A binder at this site has to cover greasy side chains while satisfying the polar ones scattered among them. The target, transcription factor bHLH162-like isoform X1 from Vicia villosa, presents a helix that mixes hydrophobic, amide and charged groups, alongside a strand with backbone available for hydrogen bonding.

Target sequence: MIKFMCCMQVISMPDRVEEATNYIKKLKINLEKMKEKKKFLLEIQRQKKLMLLKSPKIEIQQIGLTLEVVLITGLNSQFLMNETIRILNEEGVDIVNASYKVNEDTVFHSIHCQVQEEFGNESARIAERLNKLMHDY

Starting nanobody (VHH): QVQLVESGGGLVQPGGSLRLSCAASGSISSLDVIGWYRQAPGEQRESVASMFYNGLLVYADSVKGRFTISRDNAKNTVALQMNSLKPEDTAVYYCHAERTRGGRPYDYWGQGTQVTVSS

Predicted structure:
């Protein structure tokens, strides 16, 4: 008589726990990615507050296979953008997309790149070369 | 020494199109970047579209999807195709180029061509 109820409850407790565990792992990964992006965006906002100094700034961050570079400059020179592109090409990253955003007398150059290896040295070498470029500017 | 001469400006209605052309006196292939700036009345000059030495095309967010930069190597010209024009696009458009020699950037500017988008 109760066989009917056993057949209706096919899904085991271990299978439901495993599904919930996997979902939680995915949420934790996404949360960490969002935290990294938030830190990057807050640094961009801090650089925006310093725009009255009118000195060029650069921010670089890798998330997975994506490398994001933001170059903050004045209005009329493409020299730093050109040198940034040259460095990226020499390091072998693939520039996927780039754009300008002008805010008053400041230009935000956004460059989205794809690297070959998530844990390779490209991001570190690029950051070192770009910091030297900014120092020598 | 690079000389740049713009042409193709004019008056157009909103939603219309214009094609600007920039003729260069030296080979465009020798430039680090060539492209277009614009300056509206009372505003500072801003980059609109650029073609870098490696072929990368970069657009201002405000014109992306509407404007297209291209070059004609046989004529040694760079063009800006401007579609879906808005009153906000009204400005003097300047051709601009940079070349680095001896580690120093040198800028070259055209005289500008007026684009007016008005009903």
């Amino acid at each position: 008589m109760i066989k009917f109820m056993c057949c209706m409850q096919v899904i085991s407790m271990p299978d439901r726990v495993e599904e919930a565990t996997n979902y939680i792992k995915k949420l934790k990964i996404n949360l960490e990615k969002m935290k990294e992006k938030k830190k990057f965006l807050l640094e961009i906002q801090r650089q925006k507050k310093l725009m009255l100094l009118k000195s060029p700034k650069i921010e670089i961050q890798q998330i997975g296979l994506t490398l994001e570079v933001v170059l903050i400059t004045g209005l009329n020179s493409q020299f730093l953008m050109n040198e940034t592109i040259r460095i990226l090409n020499e390091e072998g990253v693939d520039i996927v997309n780039a754009s300008y955003k002008v805010n008053e007398d400041t230009v935000f150059h956004s460059i989205h790149c794809q690297v070959q290896e998530e844990f390779g040295n490209e991001s570190a070498r690029i950051a070192e070369r770009l910091n030297k470029l900014m120092h020598d500017y | 020494q690079v000389q740049l001469v713009e042409s193709g400006g004019g008056l157009v209605q909103p939603g219309g199109s214009l094609r600007l052309s920039c003729a260069a006196s030296g080979s465009i292939s020798s430039l680090d970047v060539i492209g277009w700036y614009r300056q509206a009345p009372g505003e500072q000059r801003e980059s609109v579209a650029s073609m870098f030495y490696n072929g990368l095309l970069v657009y201002a967010d405000s014109v992306k999807g509407r404007f297209t930069i291209s070059r004609d190597n046989a004529k040694n010209t760079v063009a800006l195709q401007m579609n879906s024009l808005k009153p906000e696009d009204t400005a003097v458009y300047y051709c601009h180029a940079e070349r680095t020699r001896g580690g120093r950037p040198y800028d070259y500017w055209g005289q500008g061509t007026q684009v007016t988008v008005s009903s």

All structures and binding outcomes here are computed, not measured. Numbering runs sequentially along each chain rather than by an antibody scheme. Each variant is made from the best design so far, the incumbent, and its changes carry forward only if it takes over.

Problem. Binder V58 in CDR2 rests on target A98, S99 and Y100, while binder T100 in CDR3 grazes target F79. Would V58->A with T100->I hurt binding?

Solution. Yes, it is predicted to hurt, and the incumbent stays. The variant has no reliable placement on the target, so contacts cannot explain the loss or assign it to either change.

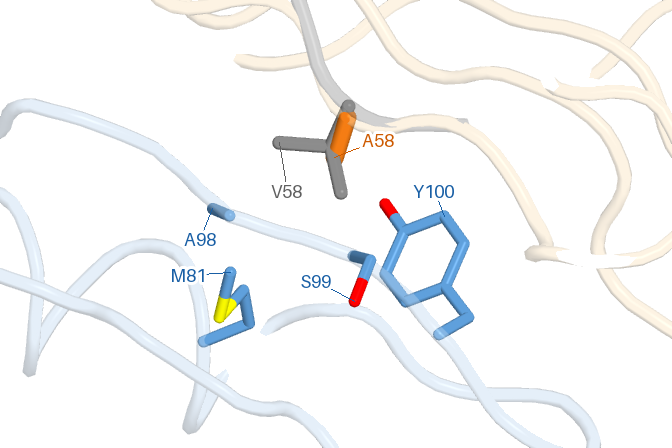
V58->A overlaid on the incumbent's pose, with the old side chain gray, the new one orange, and target M81, A98, S99 and Y100 blue. Here and below, any dashes link polar atoms that lie close in one sampled model; some don't hold up in repeat predictions, and the text doesn't count them.

Problem. Binder Y53 in CDR2 leans on target R86, and binder P105 in CDR3 on target F79. Rank Y53->W with P105->S against the incumbent: which binds more strongly?

Solution. The incumbent, by a wide predicted margin. No dependable pose emerges. Tryptophan may fit poorly beside the arginine, or serine may sacrifice proline's rigidity and nonpolar surface.

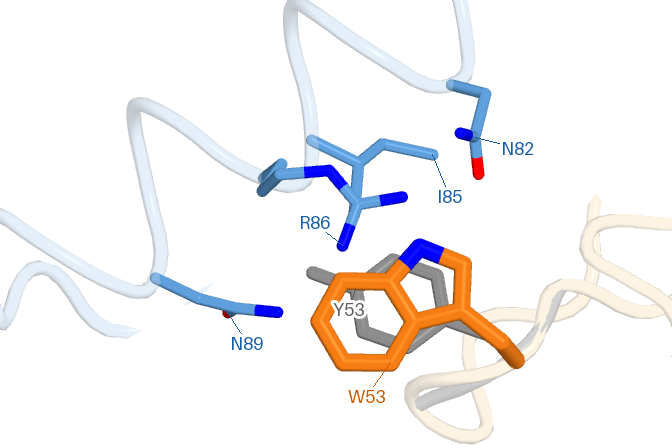
Y53->W overlaid on the incumbent's pose, with target N82, I85, R86 and N89.

Problem. Binder Y59 in CDR2 pairs backbones with target Y100. Binder E98 in CDR3 hydrogen-bonds to the backbone of target Q78 and F79. Is Y59->F with E98->D bad news for binding?

Solution. Yes, the prediction is very bad news, with no settled pose. Phenylalanine can make the same backbone bond, so the shorter reach of aspartate is a plausible, unproven cause.

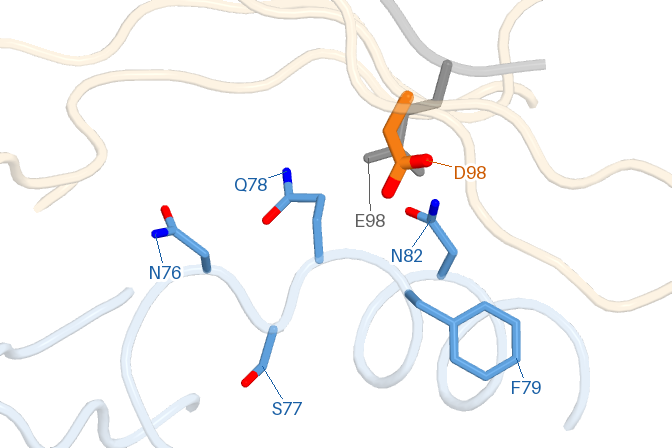
E98->D with target N76, S77, Q78, F79 and N82.

Problem. In CDR2, binder F52 covers target M81, N82 and I85, while binder N54 skims target I85 and N89. Determine whether binding rises after F52->G with N54->Q.

Solution. No, predicted binding falls steeply, and the placement becomes uncertain. Glycine probably leaves a hollow where the ring covered the helix, though glutamine may contribute.

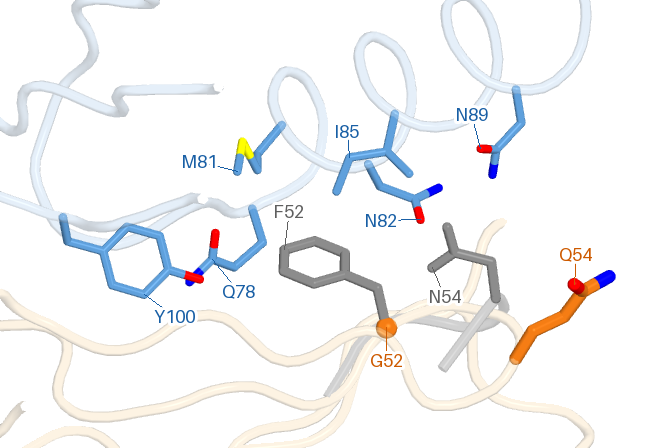
F52->G and N54->Q overlaid on the incumbent's pose, with target Q78, M81, N82, I85, N89 and Y100.

Problem. Binder L56 in CDR2 nestles against target I85 and I95, and binder Y59 bonds to the target Y100 backbone. Is binding preserved, improved or reduced following L56->Y with Y59->I?

Solution. Greatly reduced, in the prediction, with no trustworthy pose. Tyrosine may be too bulky beside the target's isoleucines, or the change at 59 may disturb the backbone pairing.

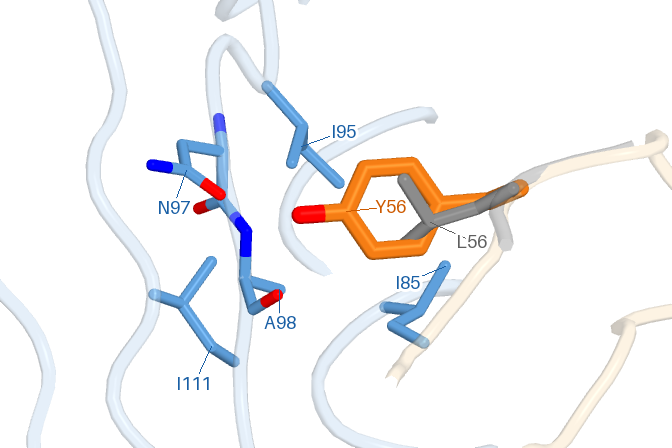
L56->Y overlaid on the incumbent's pose, with target I85, I95, N97, A98 and I111.

Problem. Binder D32 in CDR1 forms a salt bridge with target R86, and binder P105 meets target F79. Would D32->S with P105->V hurt binding?

Solution. Yes, it is predicted to hurt badly, leaving the pose unresolved. Neutral serine cannot form the salt bridge, a likely cost, and losing proline may loosen CDR3.

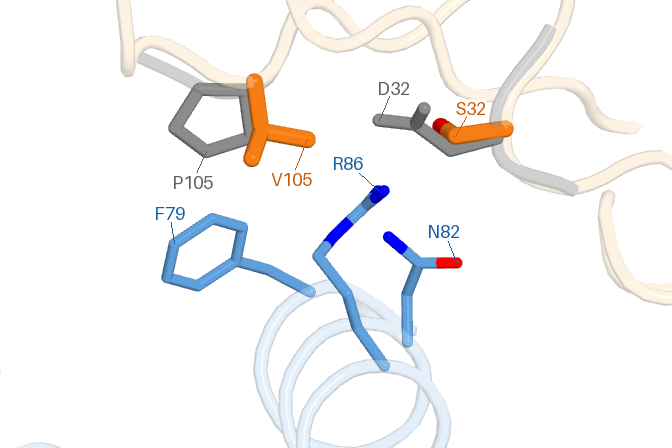
D32->S and P105->V overlaid on the incumbent's pose, with target F79, N82 and R86.

Problem. Binder V33 in CDR1 touches target Q78, and binder T100 only brushes target F79. Which binds more strongly, the incumbent or the variant with V33->S and T100->I?

Solution. The variant is predicted to be far stronger and becomes the incumbent. S33 hydrogen-bonds to target N82, and I100 spreads across target F79, N82 and E83. Elsewhere, binder Y53 gains a hydrogen bond to target N89, and binder F52 and H96 now touch target Q78, although binder E98 loses its bond to that residue's backbone.

The changes plausibly complement each other: a small hydroxyl suits the target's amide, while a longer hydrocarbon covers its aromatic ring. They arrive together, so neither earns the credit alone.

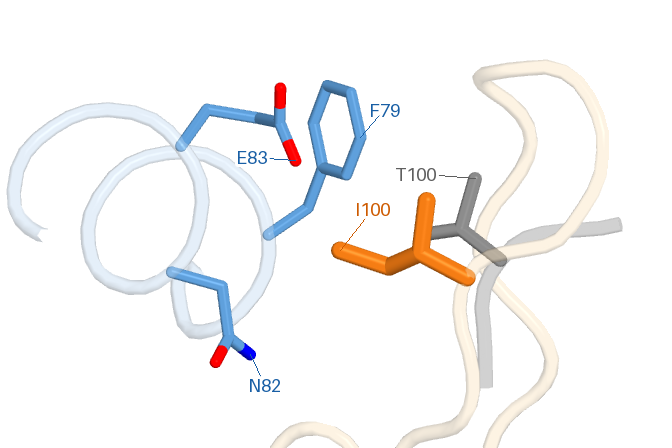
T100->I with target F79, N82 and E83.

Problem. Binder Y53 lies along target R86 and hydrogen-bonds to target N89. Binder V58 contacts target M81, A98, S99 and Y100. Is Y53->F with V58->W bad news?

Solution. Yes, predicted binding is far worse, without a credible pose. Phenylalanine lacks tyrosine's hydrogen-bonding hydroxyl, and tryptophan probably crowds the target strand.

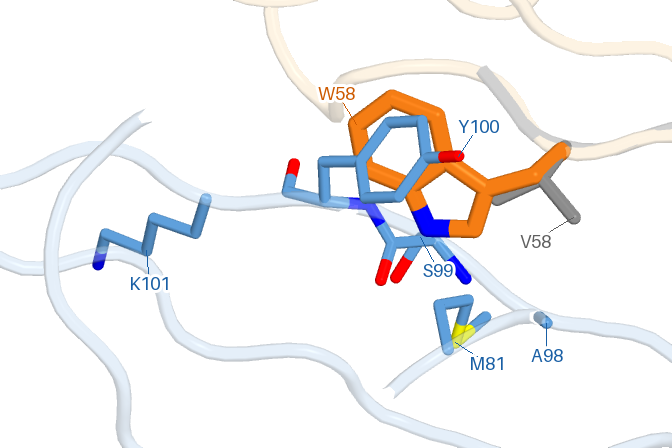
V58->W overlaid on the incumbent's pose, with target M81, A98, S99, Y100 and K101.

Problem. Binder S33 hydrogen-bonds to target N82, and binder I100 spans target F79, N82 and E83. Determine whether binding rises after S33->G with I100->V.

Solution. No, computed binding falls sharply. G33 merely grazes target Q78, and V100 keeps only target F79. Both changes withdraw contact from the helix, which probably explains the loss.

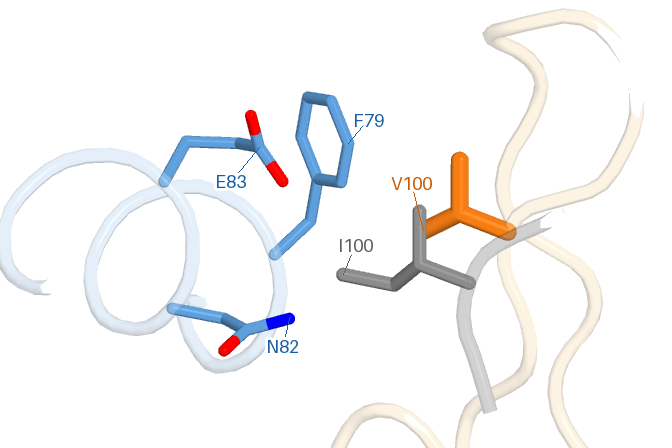
I100->V with target F79, N82 and E83.

Problem. Binder F52 sits against target Q78, M81, N82 and I85, and binder I100 against target F79, N82 and E83. Is binding preserved, improved or reduced following F52->S with I100->P?

Solution. Predicted binding is much reduced, and no clear pose remains. Serine likely leaves the hydrophobic patch uncovered, while proline may distort CDR3.

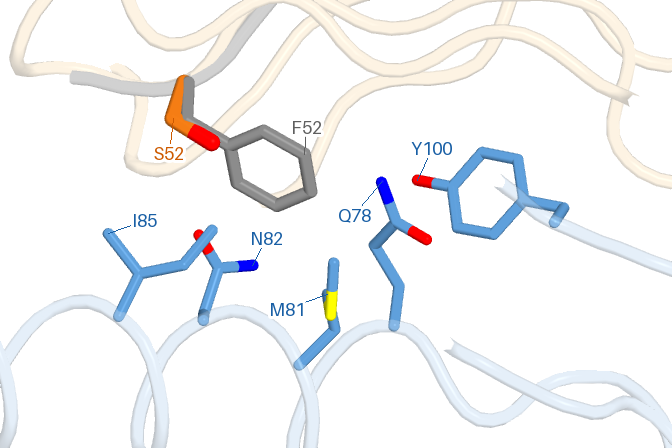
F52->S overlaid on the incumbent's pose, with target Q78, M81, N82, I85 and Y100.

Problem. Binder D32 pairs its charge with target R86, and binder S33 bonds to target N82. Would D32->N with S33->V hurt binding?

Solution. Yes, it is expected to hurt severely, and the placement is unreliable. Asparagine keeps roughly the shape but drops the charge, and valine has no hydroxyl, so CDR1 probably loses its polar anchors.

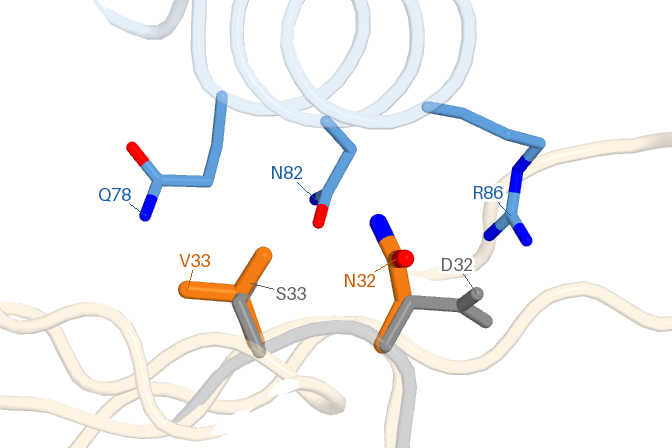
D32->N and S33->V overlaid on the incumbent's pose, with target Q78, N82 and R86.

Problem. Binder S33 bonds to target N82, and binder Y59 to the target Y100 backbone. Rank S33->L with Y59->I against the incumbent.

Solution. The incumbent is predicted to bind far more strongly, and the variant finds no firm pose. Leucine cannot replace serine's hydroxyl. Y59->I has now appeared in two losses, though never alone, so either change could be responsible.

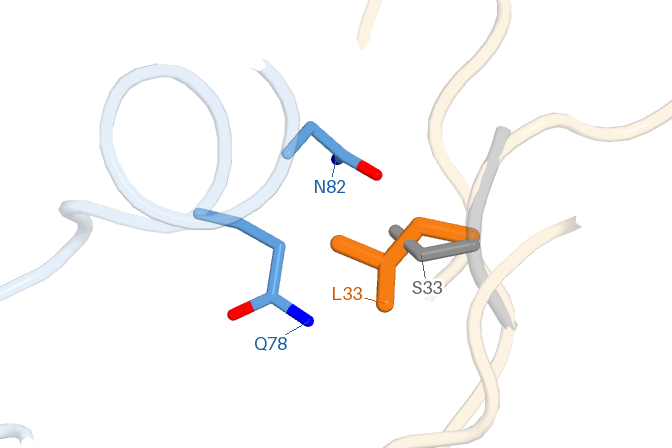
S33->L overlaid on the incumbent's pose, with target Q78 and N82.

Problem. Binder N54 lightly touches target I85, N89 and I95, while binder L56 fits against both isoleucines. Is N54->R with L56->F bad news?

Solution. Yes, very bad news for modelled binding, with the pose in doubt. An aromatic ring at 56 may again be too bulky, or arginine may sit poorly near the helix bearing target R86.

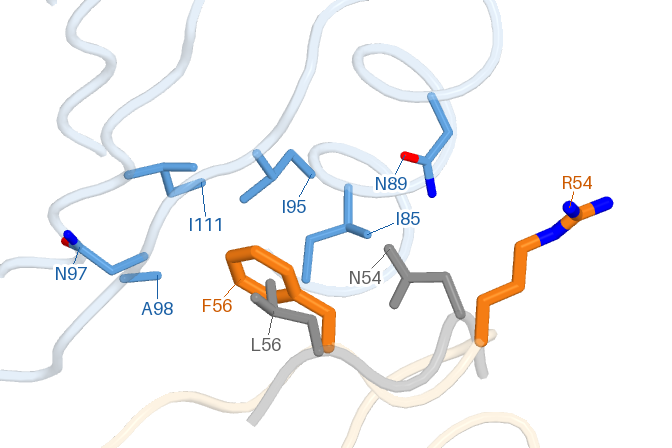
L56->F and N54->R overlaid on the incumbent's pose, with target I85, N89, I95, N97, A98 and I111.

Problem. Binder D32 bridges to target R86, and binder H96 in CDR3 contacts target Q78. Determine whether binding rises after D32->M with H96->R.

Solution. No, it is predicted to fall a long way, with no dependable placement. Methionine forfeits the charge pair, and the longer arginine may not fit where histidine does.

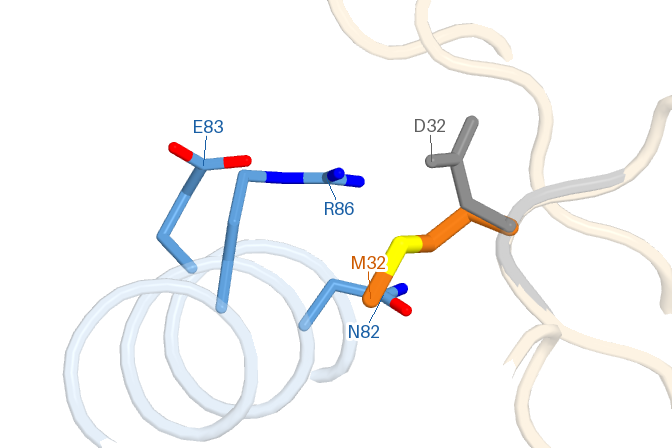
D32->M overlaid on the incumbent's pose, with target N82, E83 and R86.

Problem. Binder V58 touches target M81, A98, S99 and Y100, while binder G102 in CDR3 makes no lasting contact. Is binding preserved, improved or reduced following V58->A with G102->R?

Solution. Improved, in the prediction, and the variant becomes the incumbent. A58 keeps target A98 and Y100, while R102 finds no consistent partner. Binder D32 now touches target N82 and approaches the like-charged target E83. Binder F52 loses target Q78, and binder I100 loses target N82.

These contacts do not readily explain the gain. Alanine may let the strands settle together, or arginine may influence the loop. A58 and I100 fare worse in the first variant, where binder V33 and G102 remain, so their value appears to depend on context.

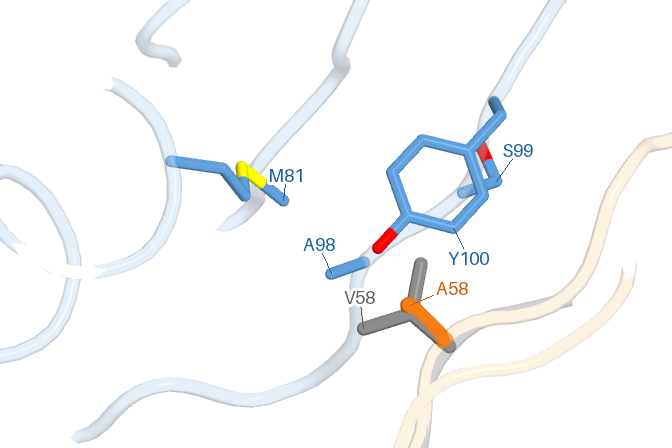
V58->A with target M81, A98, S99 and Y100.

Problem. Binder D32 touches target N82 and bridges to R86, but lies near the target's negative E83. Binder Y59 pairs backbones with target Y100. Would D32->Y with Y59->W hurt binding?

Solution. Yes, it is predicted to hurt greatly, leaving no convincing pose. Any relief of repulsion is probably outweighed by the lost salt bridge or the added bulk.

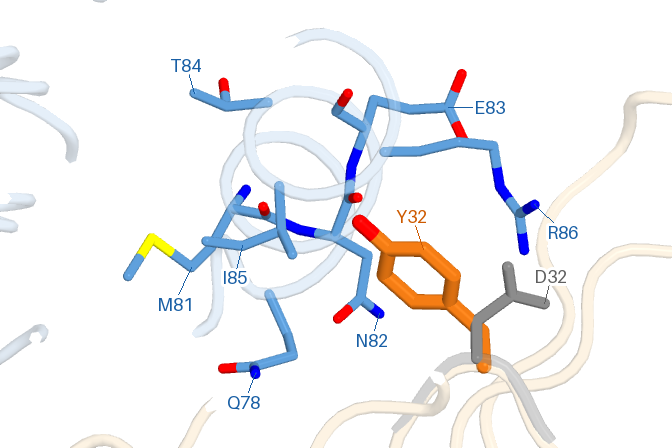
D32->Y overlaid on the incumbent's pose, with target Q78 and M81 through R86.

Problem. Binder N54 skims target I85, N89 and I95, and binder I100 rests on target F79 and E83. Rank N54->S with I100->V against the incumbent.

Solution. The incumbent is far stronger in the prediction. S54 still brushes target I85 and N89, and binder L56 gains target N97, but V100 reaches only target F79. Both variants with V100 lose target E83 and fare much worse, suggesting that isoleucine's extra carbon matters, though neither isolates it.

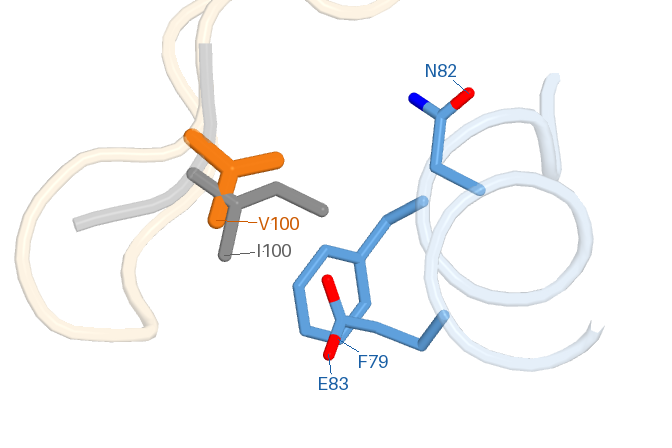
I100->V with target F79, N82 and E83.

Problem. Binder F52 covers target M81, N82 and I85, and binder P105 lies against target F79. Is F52->N with P105->R bad news?

Solution. Yes, expected binding is far weaker, and the pose is unresolved. Both changes put polar groups where nonpolar rings met the helix, which probably spoils the fit.

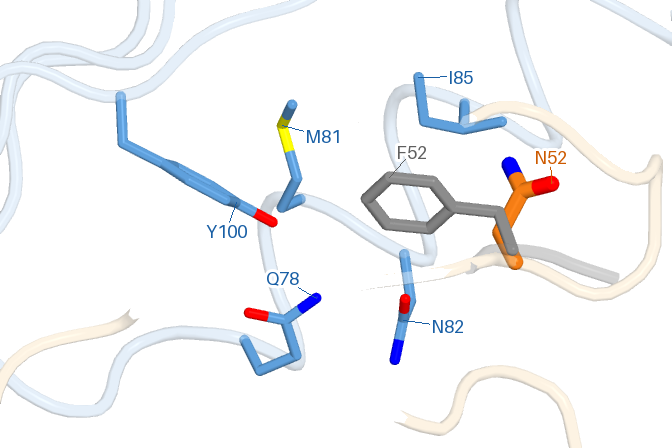
F52->N overlaid on the incumbent's pose, with target Q78, M81, N82, I85 and Y100.

The best design overall carries V33->S, V58->A, T100->I and G102->R. Its interface is modelled with confidence, and its predicted binding is far better than the starting nanobody's.

Final sequence: QVQLVESGGGLVQPGGSLRLSCAASGSISSLDSIGWYRQAPGEQRESVASMFYNGLLAYADSVKGRFTISRDNAKNTVALQMNSLKPEDTAVYYCHAERIRRGRPYDYWGQGTQVTVSS

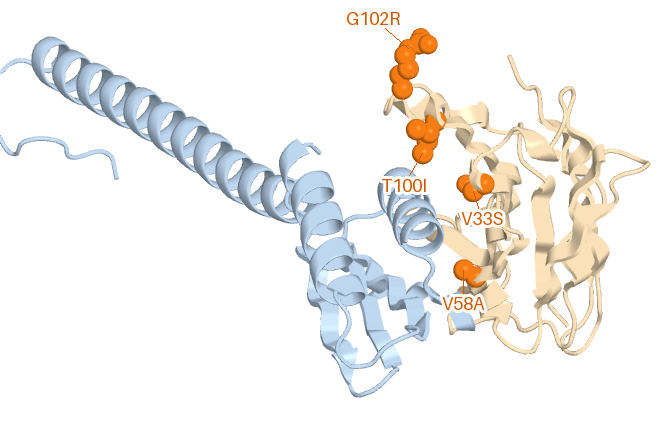
The final complex, with the target pale blue, the binder pale orange and the side chains that differ from the start as orange spheres.

Along the target helix, the predictions favor nonpolar cover interleaved with polar partners. The cover comes from binder F52 over target M81 and I85, binder L56 against target I85 and I95, and binder I100 and P105 around target F79. The polar partners are an acid at binder 32 for target R86, a small hydroxyl at binder 33 for target N82, tyrosine at binder 53 for target N89, and glutamate at binder 98 for target N82 and the F79 backbone. Binder Y37 and S50, never varied, hydrogen-bond to target Q78.

Along the target strand, the favored design pairs the backbones of binder Y59 and D61 with target Y100 and keeps a small side chain at binder 58.

The predictions disfavor variants that neutralize binder D32, remove the rings of F52 or P105, shorten E98 or I100, replace Y53 or Y59, or put aromatic bulk at 56 or 58. Because every change comes paired with another, these single-position preferences remain inferences.